Substitutions in a minibinder against a Chloroflexota ABM domain-containing protein

Target sequence: MIVSVLSRKTAITDPDEWDRRAGRLLERLRPLLERQPGFLGIELSHGEGDSMTEVTRWRSLADCQHYVRDGAAATAATISDALLPTAPYPNGAWTRETREVET

Starting minibinder: GFYRVEVEYELDGDELTIVSLSRGGEEIEIDEITIDLDEVKELLDGDVDFEFIDVVVHVDEDGDVVAVFAEYKVKDDDEEYYAEVIFLLLN

Folding the sequences together gives this model.
């Protein structure tokens, strides 16, 4: 199984507002992701302070890389930034780490 | 939707400059884009070794750049994994 962890900081730090926006974000992202070959699941987590992680799981590295490299991930990132704006950079930097995990 | 394009870049030390973009053999005219790889590495937590792999660019239907990301391969003991830093160029 492949696990992809996308990390960034958000402008939303209030836990209740974060939860509301995260719920709306998942509703918008899930239809996009469920159409991607090999997609297995997504989770969003509010970390310490303004930190956020998005974890996606995939059947294979090739499926995950196709999603990341073929534009669907950029579409998802645009939706994510609109609902949970990135802080503190105008052009915000996000990090993604993709690993194989034993099942 | 968004489209991956072919990227030609130059690397001078830690400064990566995107020289040209093309899609289906046709050049897309862009302003110069420069990325400081030292700043990218700091975002990826510099406690591990990073090997720069490539830069990927996505454009919209009008040809405007909407995302740029730098890809790295990371080696940590016996583990290899991919790490990426993504810049969204919204508006």

Every structure here is computed, and every effect on binding is a model's judgement of the predicted interface rather than a measurement.

The first mutant, Ile86→Ala in a binder loop, is predicted to be neutral. Alanine keeps the backbone hydrogen bond to target Trp94, which needs no particular side chain. Binder Leu88 loses its packing against target Ala77 and Trp94, apparently at little cost. The starting design remains the running best.

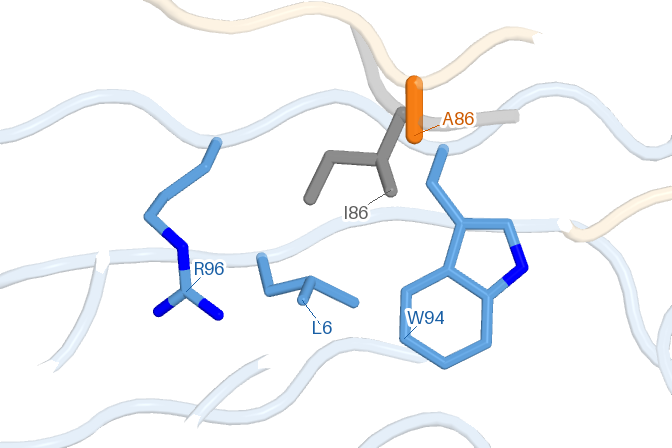
Ile86→Ala near target Trp94 and Arg96, with the old side chain in gray, the new one in orange and target residues in blue. These views use one predicted model apiece and draw its polar contacts as dashes; the text goes by what most predictions agree on, which may be fewer bonds.

Glu84→Arg with Leu88→Lys is predicted to be strongly deleterious, and the model cannot place the binder reliably. Glu84, on binder strand 7, forms a salt bridge with target Arg96, while Leu88 rests against target Ala77 and Trp94. Charge repulsion and a lost hydrophobic contact are both plausible causes.

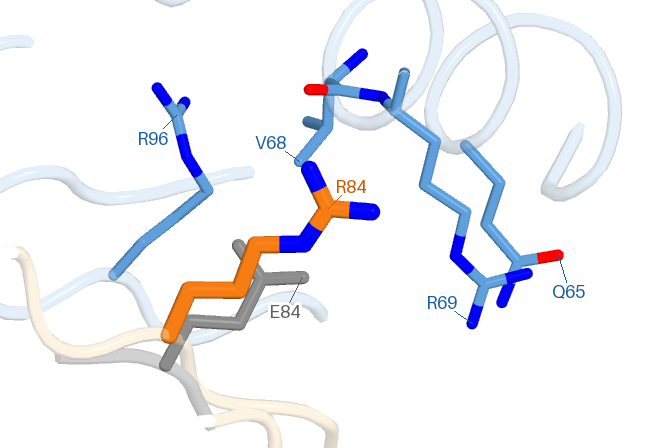
Glu84→Arg, overlaid on the earlier pose, with target Arg69 and Arg96.

Pairing Glu84→Arg with Phe87→Gln also makes the binder far less likely to bind, by the model, with no dependable pose. The loop residue Phe87 had packed against target Ala93. Suspicion falls on the arginine shared with the previous mutant, though it is never tested alone.

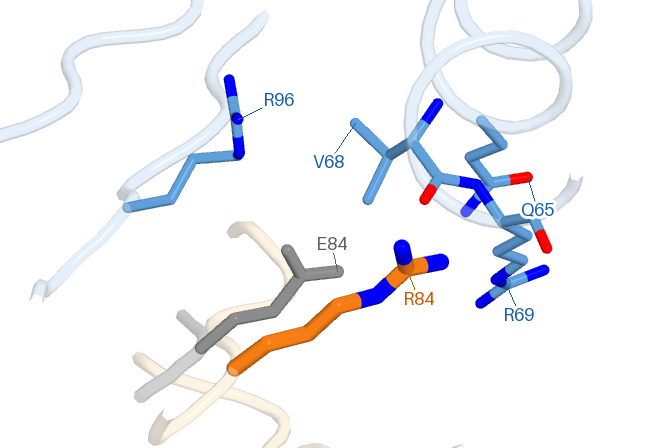
Glu84→Arg from the Phe87→Gln pairing, overlaid on the earlier pose, with target Arg69 and Arg96.

Ile86→Leu is predicted to be beneficial. Leucine retains the backbone bond to target Trp94 and adds side-chain packing against it, perhaps because branching farther from the backbone suits the indole ring. Binder Leu89 now meets target Ala77 and Asp81, while Leu88 leaves Ala77 and Trp94. This mutant becomes the running best.

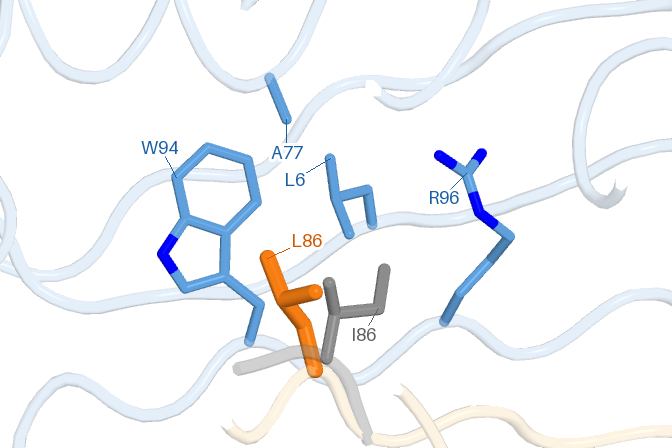
Ile86→Leu with target Ala77, Trp94 and Arg96.

With Glu84→Asp, the binder is more likely to bind, by the model. The shorter acid keeps the backbone bond to target Arg96 but no longer packs against it, so the local contacts do not explain the gain. The pose shifts, however: binder Arg4 gains a salt bridge to target Asp70, and binder Phe2 trades target Thr75 for Ala73 and Ala77. Asp84 joins Leu86 in the running best.

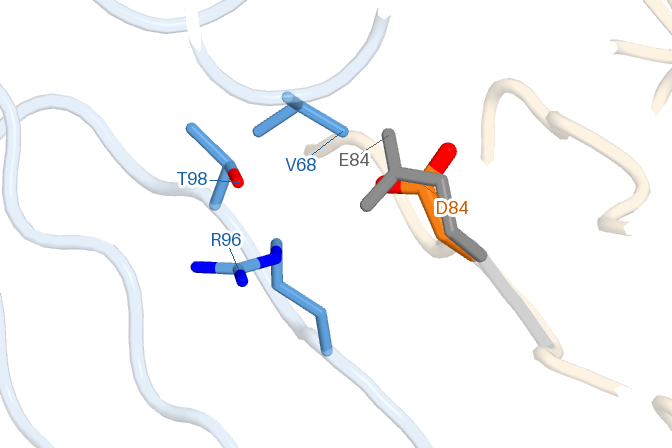
Glu84→Asp with target Val68, Arg96 and Thr98.

Glu71→Arg, on binder strand 6, is predicted to be highly deleterious and yields no trustworthy complex. The glutamate packs against Arg69 on a target helix and forms a salt bridge with it. Reversing the charge probably turns that attraction into repulsion.

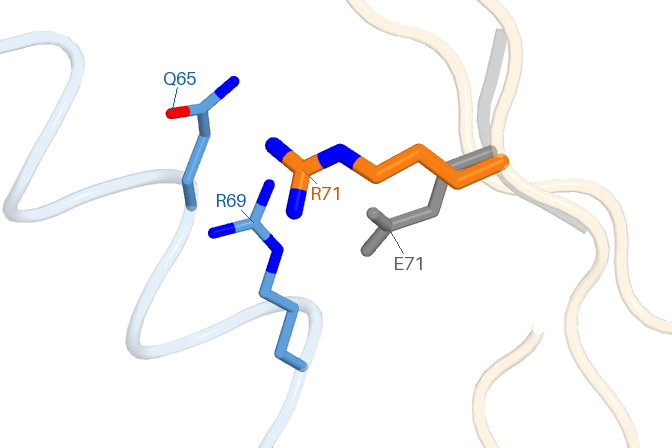
Glu71→Arg, overlaid on the earlier pose, with target Gln65 and Arg69.

The model finds Tyr81→Leu, on binder strand 7, less likely to bind. Tyrosine lies across Glu97 and Arg99 of the target strand, whereas leucine reaches only Arg99. The pose shifts and binder Arg4 loses its salt bridge to target Asp70. A broad ring may cover these long side chains better.

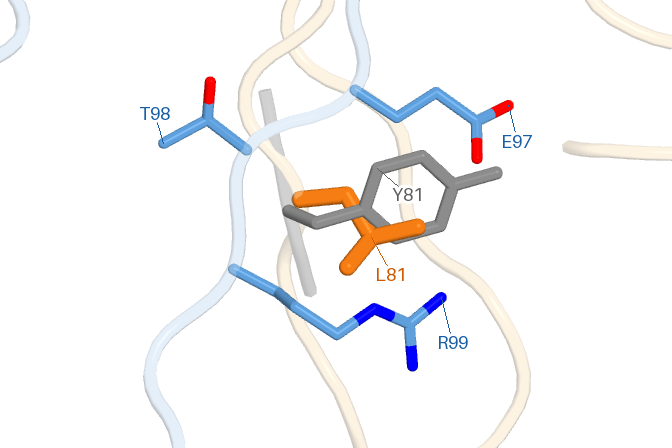
Tyr81→Leu with target Glu97, Thr98 and Arg99.

Val56→Arg, on binder strand 5, is predicted to be deleterious. Valine only grazes target Arg69. Arginine packs against it but brings a like charge close, and binder His58 loses its hydrogen bond to the Arg69 backbone. The added contact seems not to repay those costs.

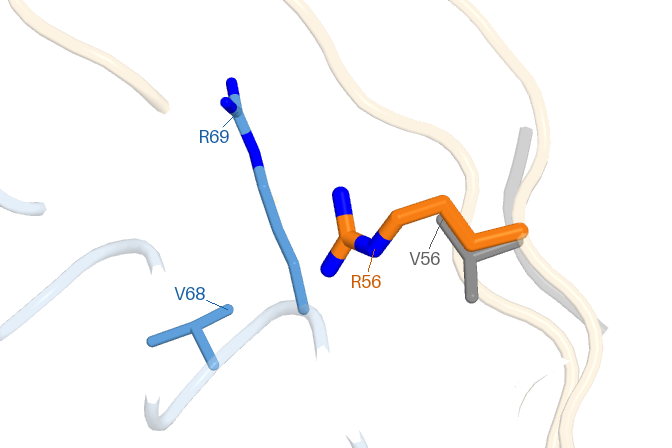
Val56→Arg with target Val68 and Arg69.

Leu44→Glu together with Glu79→Arg leaves the binder less likely to bind, by the model. On binder helix 1, Glu44 puts a negative charge near target Glu97, which leucine only brushed. On strand 7, Arg79 still packs against target Arg99 but replaces a salt bridge with a like-charge pairing. Either clash could be responsible.

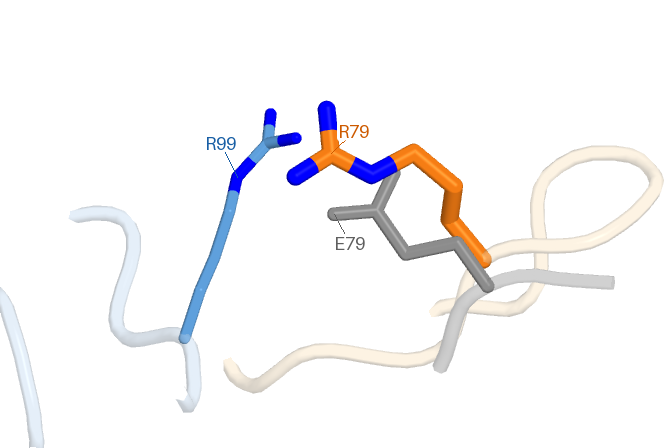
Glu79→Arg with target Arg99.

For Ala67→His, on binder strand 6, the prediction is essentially no change. Alanine has only a glancing contact with target Ala73, while histidine packs on Ala74. Binder His58 gains a hydrogen bond to the backbone of target Asp70, but binder Arg4 loses its salt bridge to that residue. Gains and losses may cancel, and the substitution is not kept.

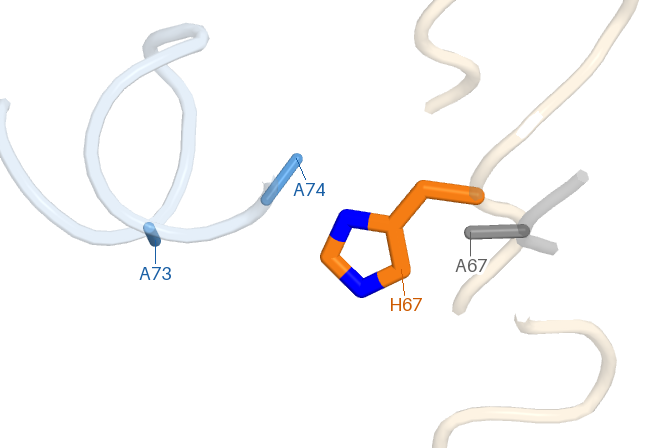
Ala67→His with target Ala73 and Ala74.

Tyr82→Gln, on binder strand 7, is predicted to be severely deleterious. The backbone bond to target Thr98 survives, and glutamine adds a hydrogen bond to target Gln65. However, the ring's packing against target Leu61 disappears, the pose shifts and binder Arg4 parts from target Asp70. A polar contact appears to be a poor exchange for hydrophobic cover here.

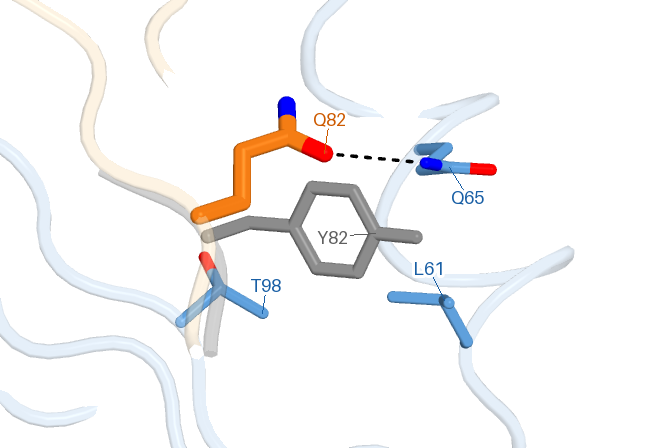
Tyr82→Gln with target Leu61, Gln65 and Thr98.

His58→Leu, on binder strand 5, is much less likely to bind, by the model. Histidine hydrogen-bonds to the backbone of target Arg69 and packs on Asp70 and Ala73. Leucine packs on target Ala74 instead, and its side chain cannot form that bond, which likely matters. A new salt bridge from binder Asp84 to target Arg96 does not compensate.

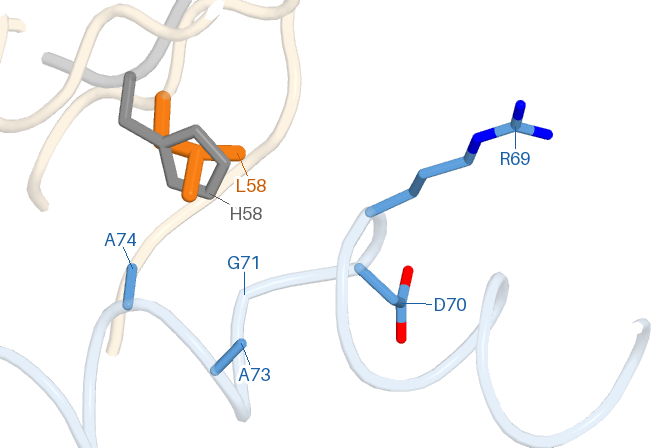
His58→Leu with target Arg69, Asp70, Ala73 and Ala74.

Tyr81→Val is predicted to be deleterious. Like leucine before it, valine keeps contact with target Arg99, loses Glu97 and shifts the pose. The repeated pattern suggests that hydrophobicity alone is not enough, and that the position needs tyrosine's reach.

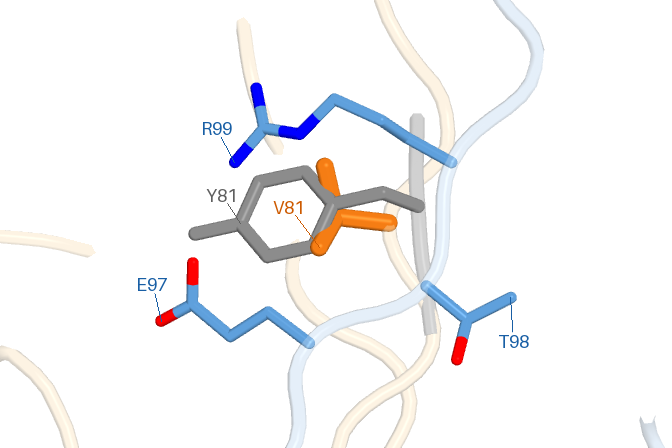
Tyr81→Val with target Glu97, Thr98 and Arg99.

Combining Glu79→Ile and Tyr82→Thr is predicted to be strongly deleterious, leaving the binder's placement uncertain. The pair removes both the acid that meets target Arg99 and the ring that covers target Leu61. Losing Tyr82 could be enough, judging from the glutamine mutant, but the effects are not separated here.

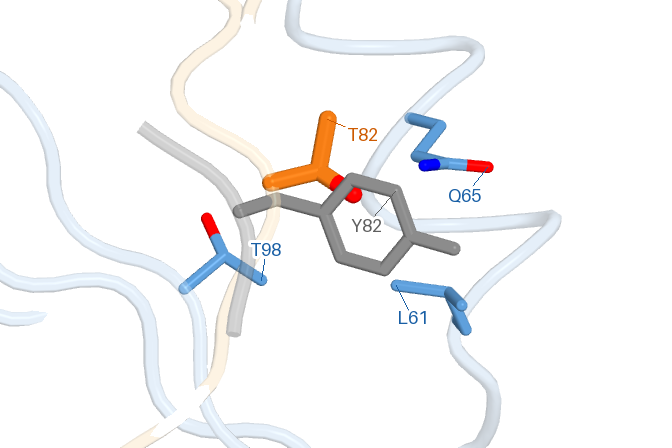
Tyr82→Thr, overlaid on the earlier pose, with target Leu61, Gln65 and Thr98.

By the model, Glu79→Trp is less likely to bind. Tryptophan packs against target Arg99, as glutamate does, but cannot form the salt bridge. The pose shifts, and binder Arg4 also loses target Asp70. This single substitution suggests that charge matters more than bulk at position 79.

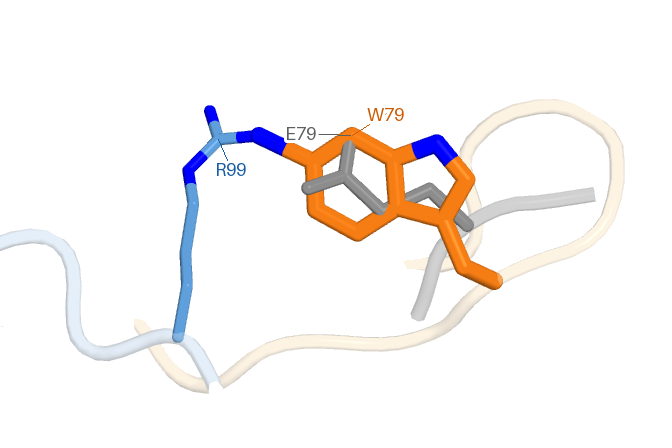
Glu79→Trp with target Arg99.

Phe2→Met with Arg4→Gln, in the binder's N-terminal loop, is predicted to be deleterious. Phenylalanine spans target Ala73, Ala74 and Ala77, while methionine touches only Ala73. Glutamine still packs on target Arg69 but gives up the salt bridge to Asp70. Both losses may contribute.

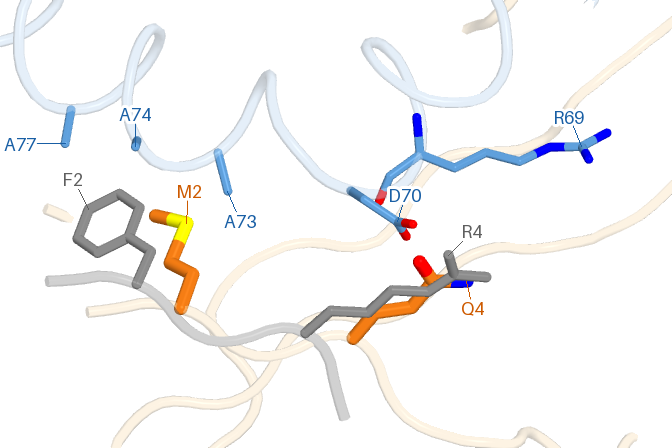
Phe2→Met and Arg4→Gln with target Arg69, Asp70, Ala73, Ala74 and Ala77.

The mutant carrying Arg4→Glu and Glu79→Lys is far less likely to bind, by the model, and has no reliable pose. The original residues form salt bridges with target Asp70 and Arg99, respectively. In the earlier pose each replacement would face a like charge, a plausible cause, though neither can be singled out.

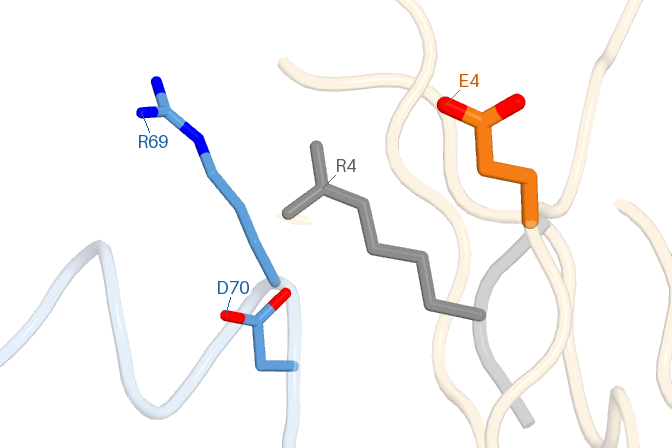
Arg4→Glu, overlaid on the earlier pose, with target Arg69 and Asp70.

His58→Asn with Phe87→Arg is predicted to be strongly beneficial. Asparagine preserves the hydrogen bond to the backbone of target Arg69 and packs on Ala74 in place of Asp70 and Ala73. Phe87 had only skimmed target Pro90, and Arg87 makes no consistent contact. As the pose shifts, binder Phe2 moves from target Ala73 and Ala77 to Gly71 and Thr75, and binder Arg4 adds packing on target Asp70. A smaller hydrogen-bond donor may let the helix seat better, but neither substitution is tested alone. Both enter the running best.

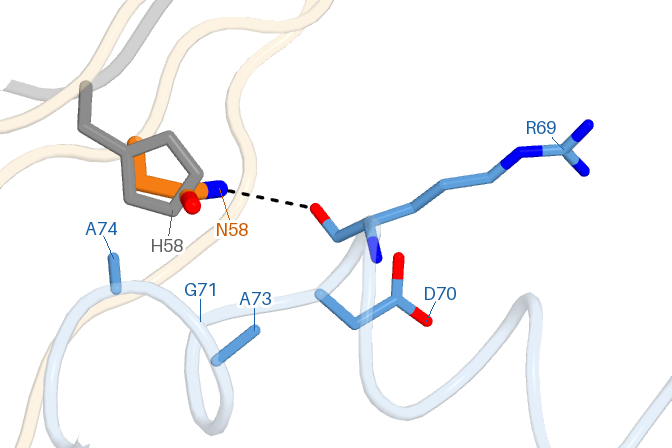
His58→Asn with target Arg69, Asp70, Gly71, Ala73 and Ala74.

Asn58→Glu is predicted to be highly deleterious, and the model settles on no convincing complex. Asparagine bonds to the backbone of target Arg69 and rests on Ala74. Charged glutamate cannot donate a hydrogen bond and may be repelled by target Asp70. Together with the leucine mutant, this suggests that position 58 needs a donor.

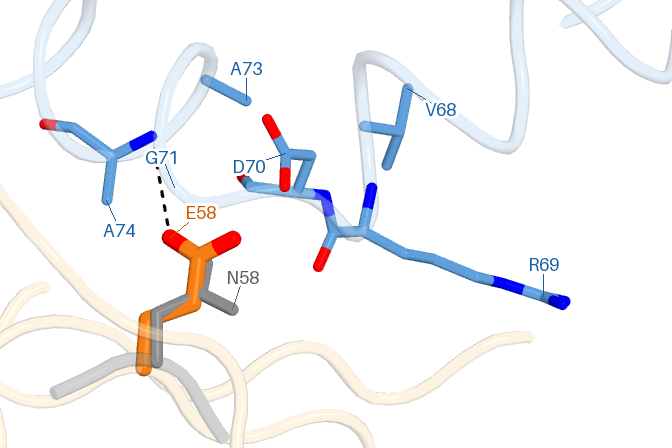
Asn58→Glu, overlaid on the earlier pose, with target Arg69, Asp70 and Ala74.

The best design overall carries His58→Asn, Glu84→Asp, Ile86→Leu and Phe87→Arg. It has a confidently modelled interface and is predicted to be far more likely to bind than the starting design.

Final sequence: GFYRVEVEYELDGDELTIVSLSRGGEEIEIDEITIDLDEVKELLDGDVDFEFIDVVVNVDEDGDVVAVFAEYKVKDDDEEYYADVLRLLLN

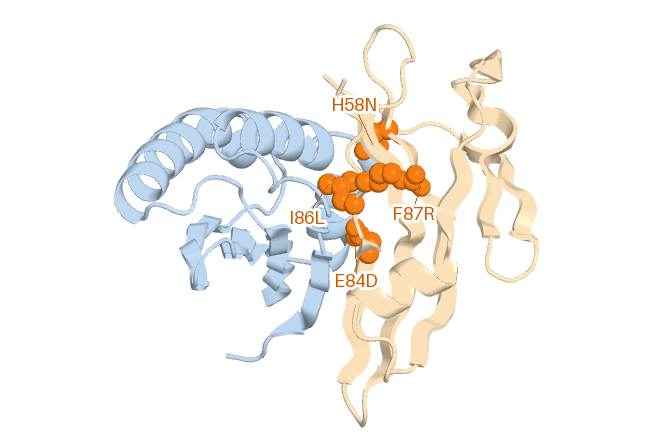
The final complex, with the target in pale blue, the binder in pale orange and side chains that differ from the start as orange spheres.

The predictions favor a binder that pairs with the target's strand while covering the neighboring helical surface. Binder positions 82, 84 and 86 make backbone hydrogen bonds to target Thr98, Arg96 and Trp94. Their preferred side chains are tyrosine at 82 against target Leu61, aspartate at 84 beside Arg96, and leucine at 86 against Trp94. Binder Tyr81 spans target Glu97 and Arg99 better than smaller aliphatic residues do.

On the helical side, the predictions favor a hydrogen-bond donor at binder position 58, such as asparagine, for the backbone of target Arg69. Binder Phe2, Leu88 and Leu90 cover the target surface from Ala74 to Asp81, although none is varied alone. Charges should be complementary, with acids at binder positions 71 and 79 for target Arg69 and Arg99, and probably arginine at 4 for target Asp70.

The changes to avoid, by the model, are positive charges facing target Arg69, Arg96 or Arg99, loss of the aromatic rings at binder positions 81 and 82, and a side chain at 58 that cannot donate a hydrogen bond.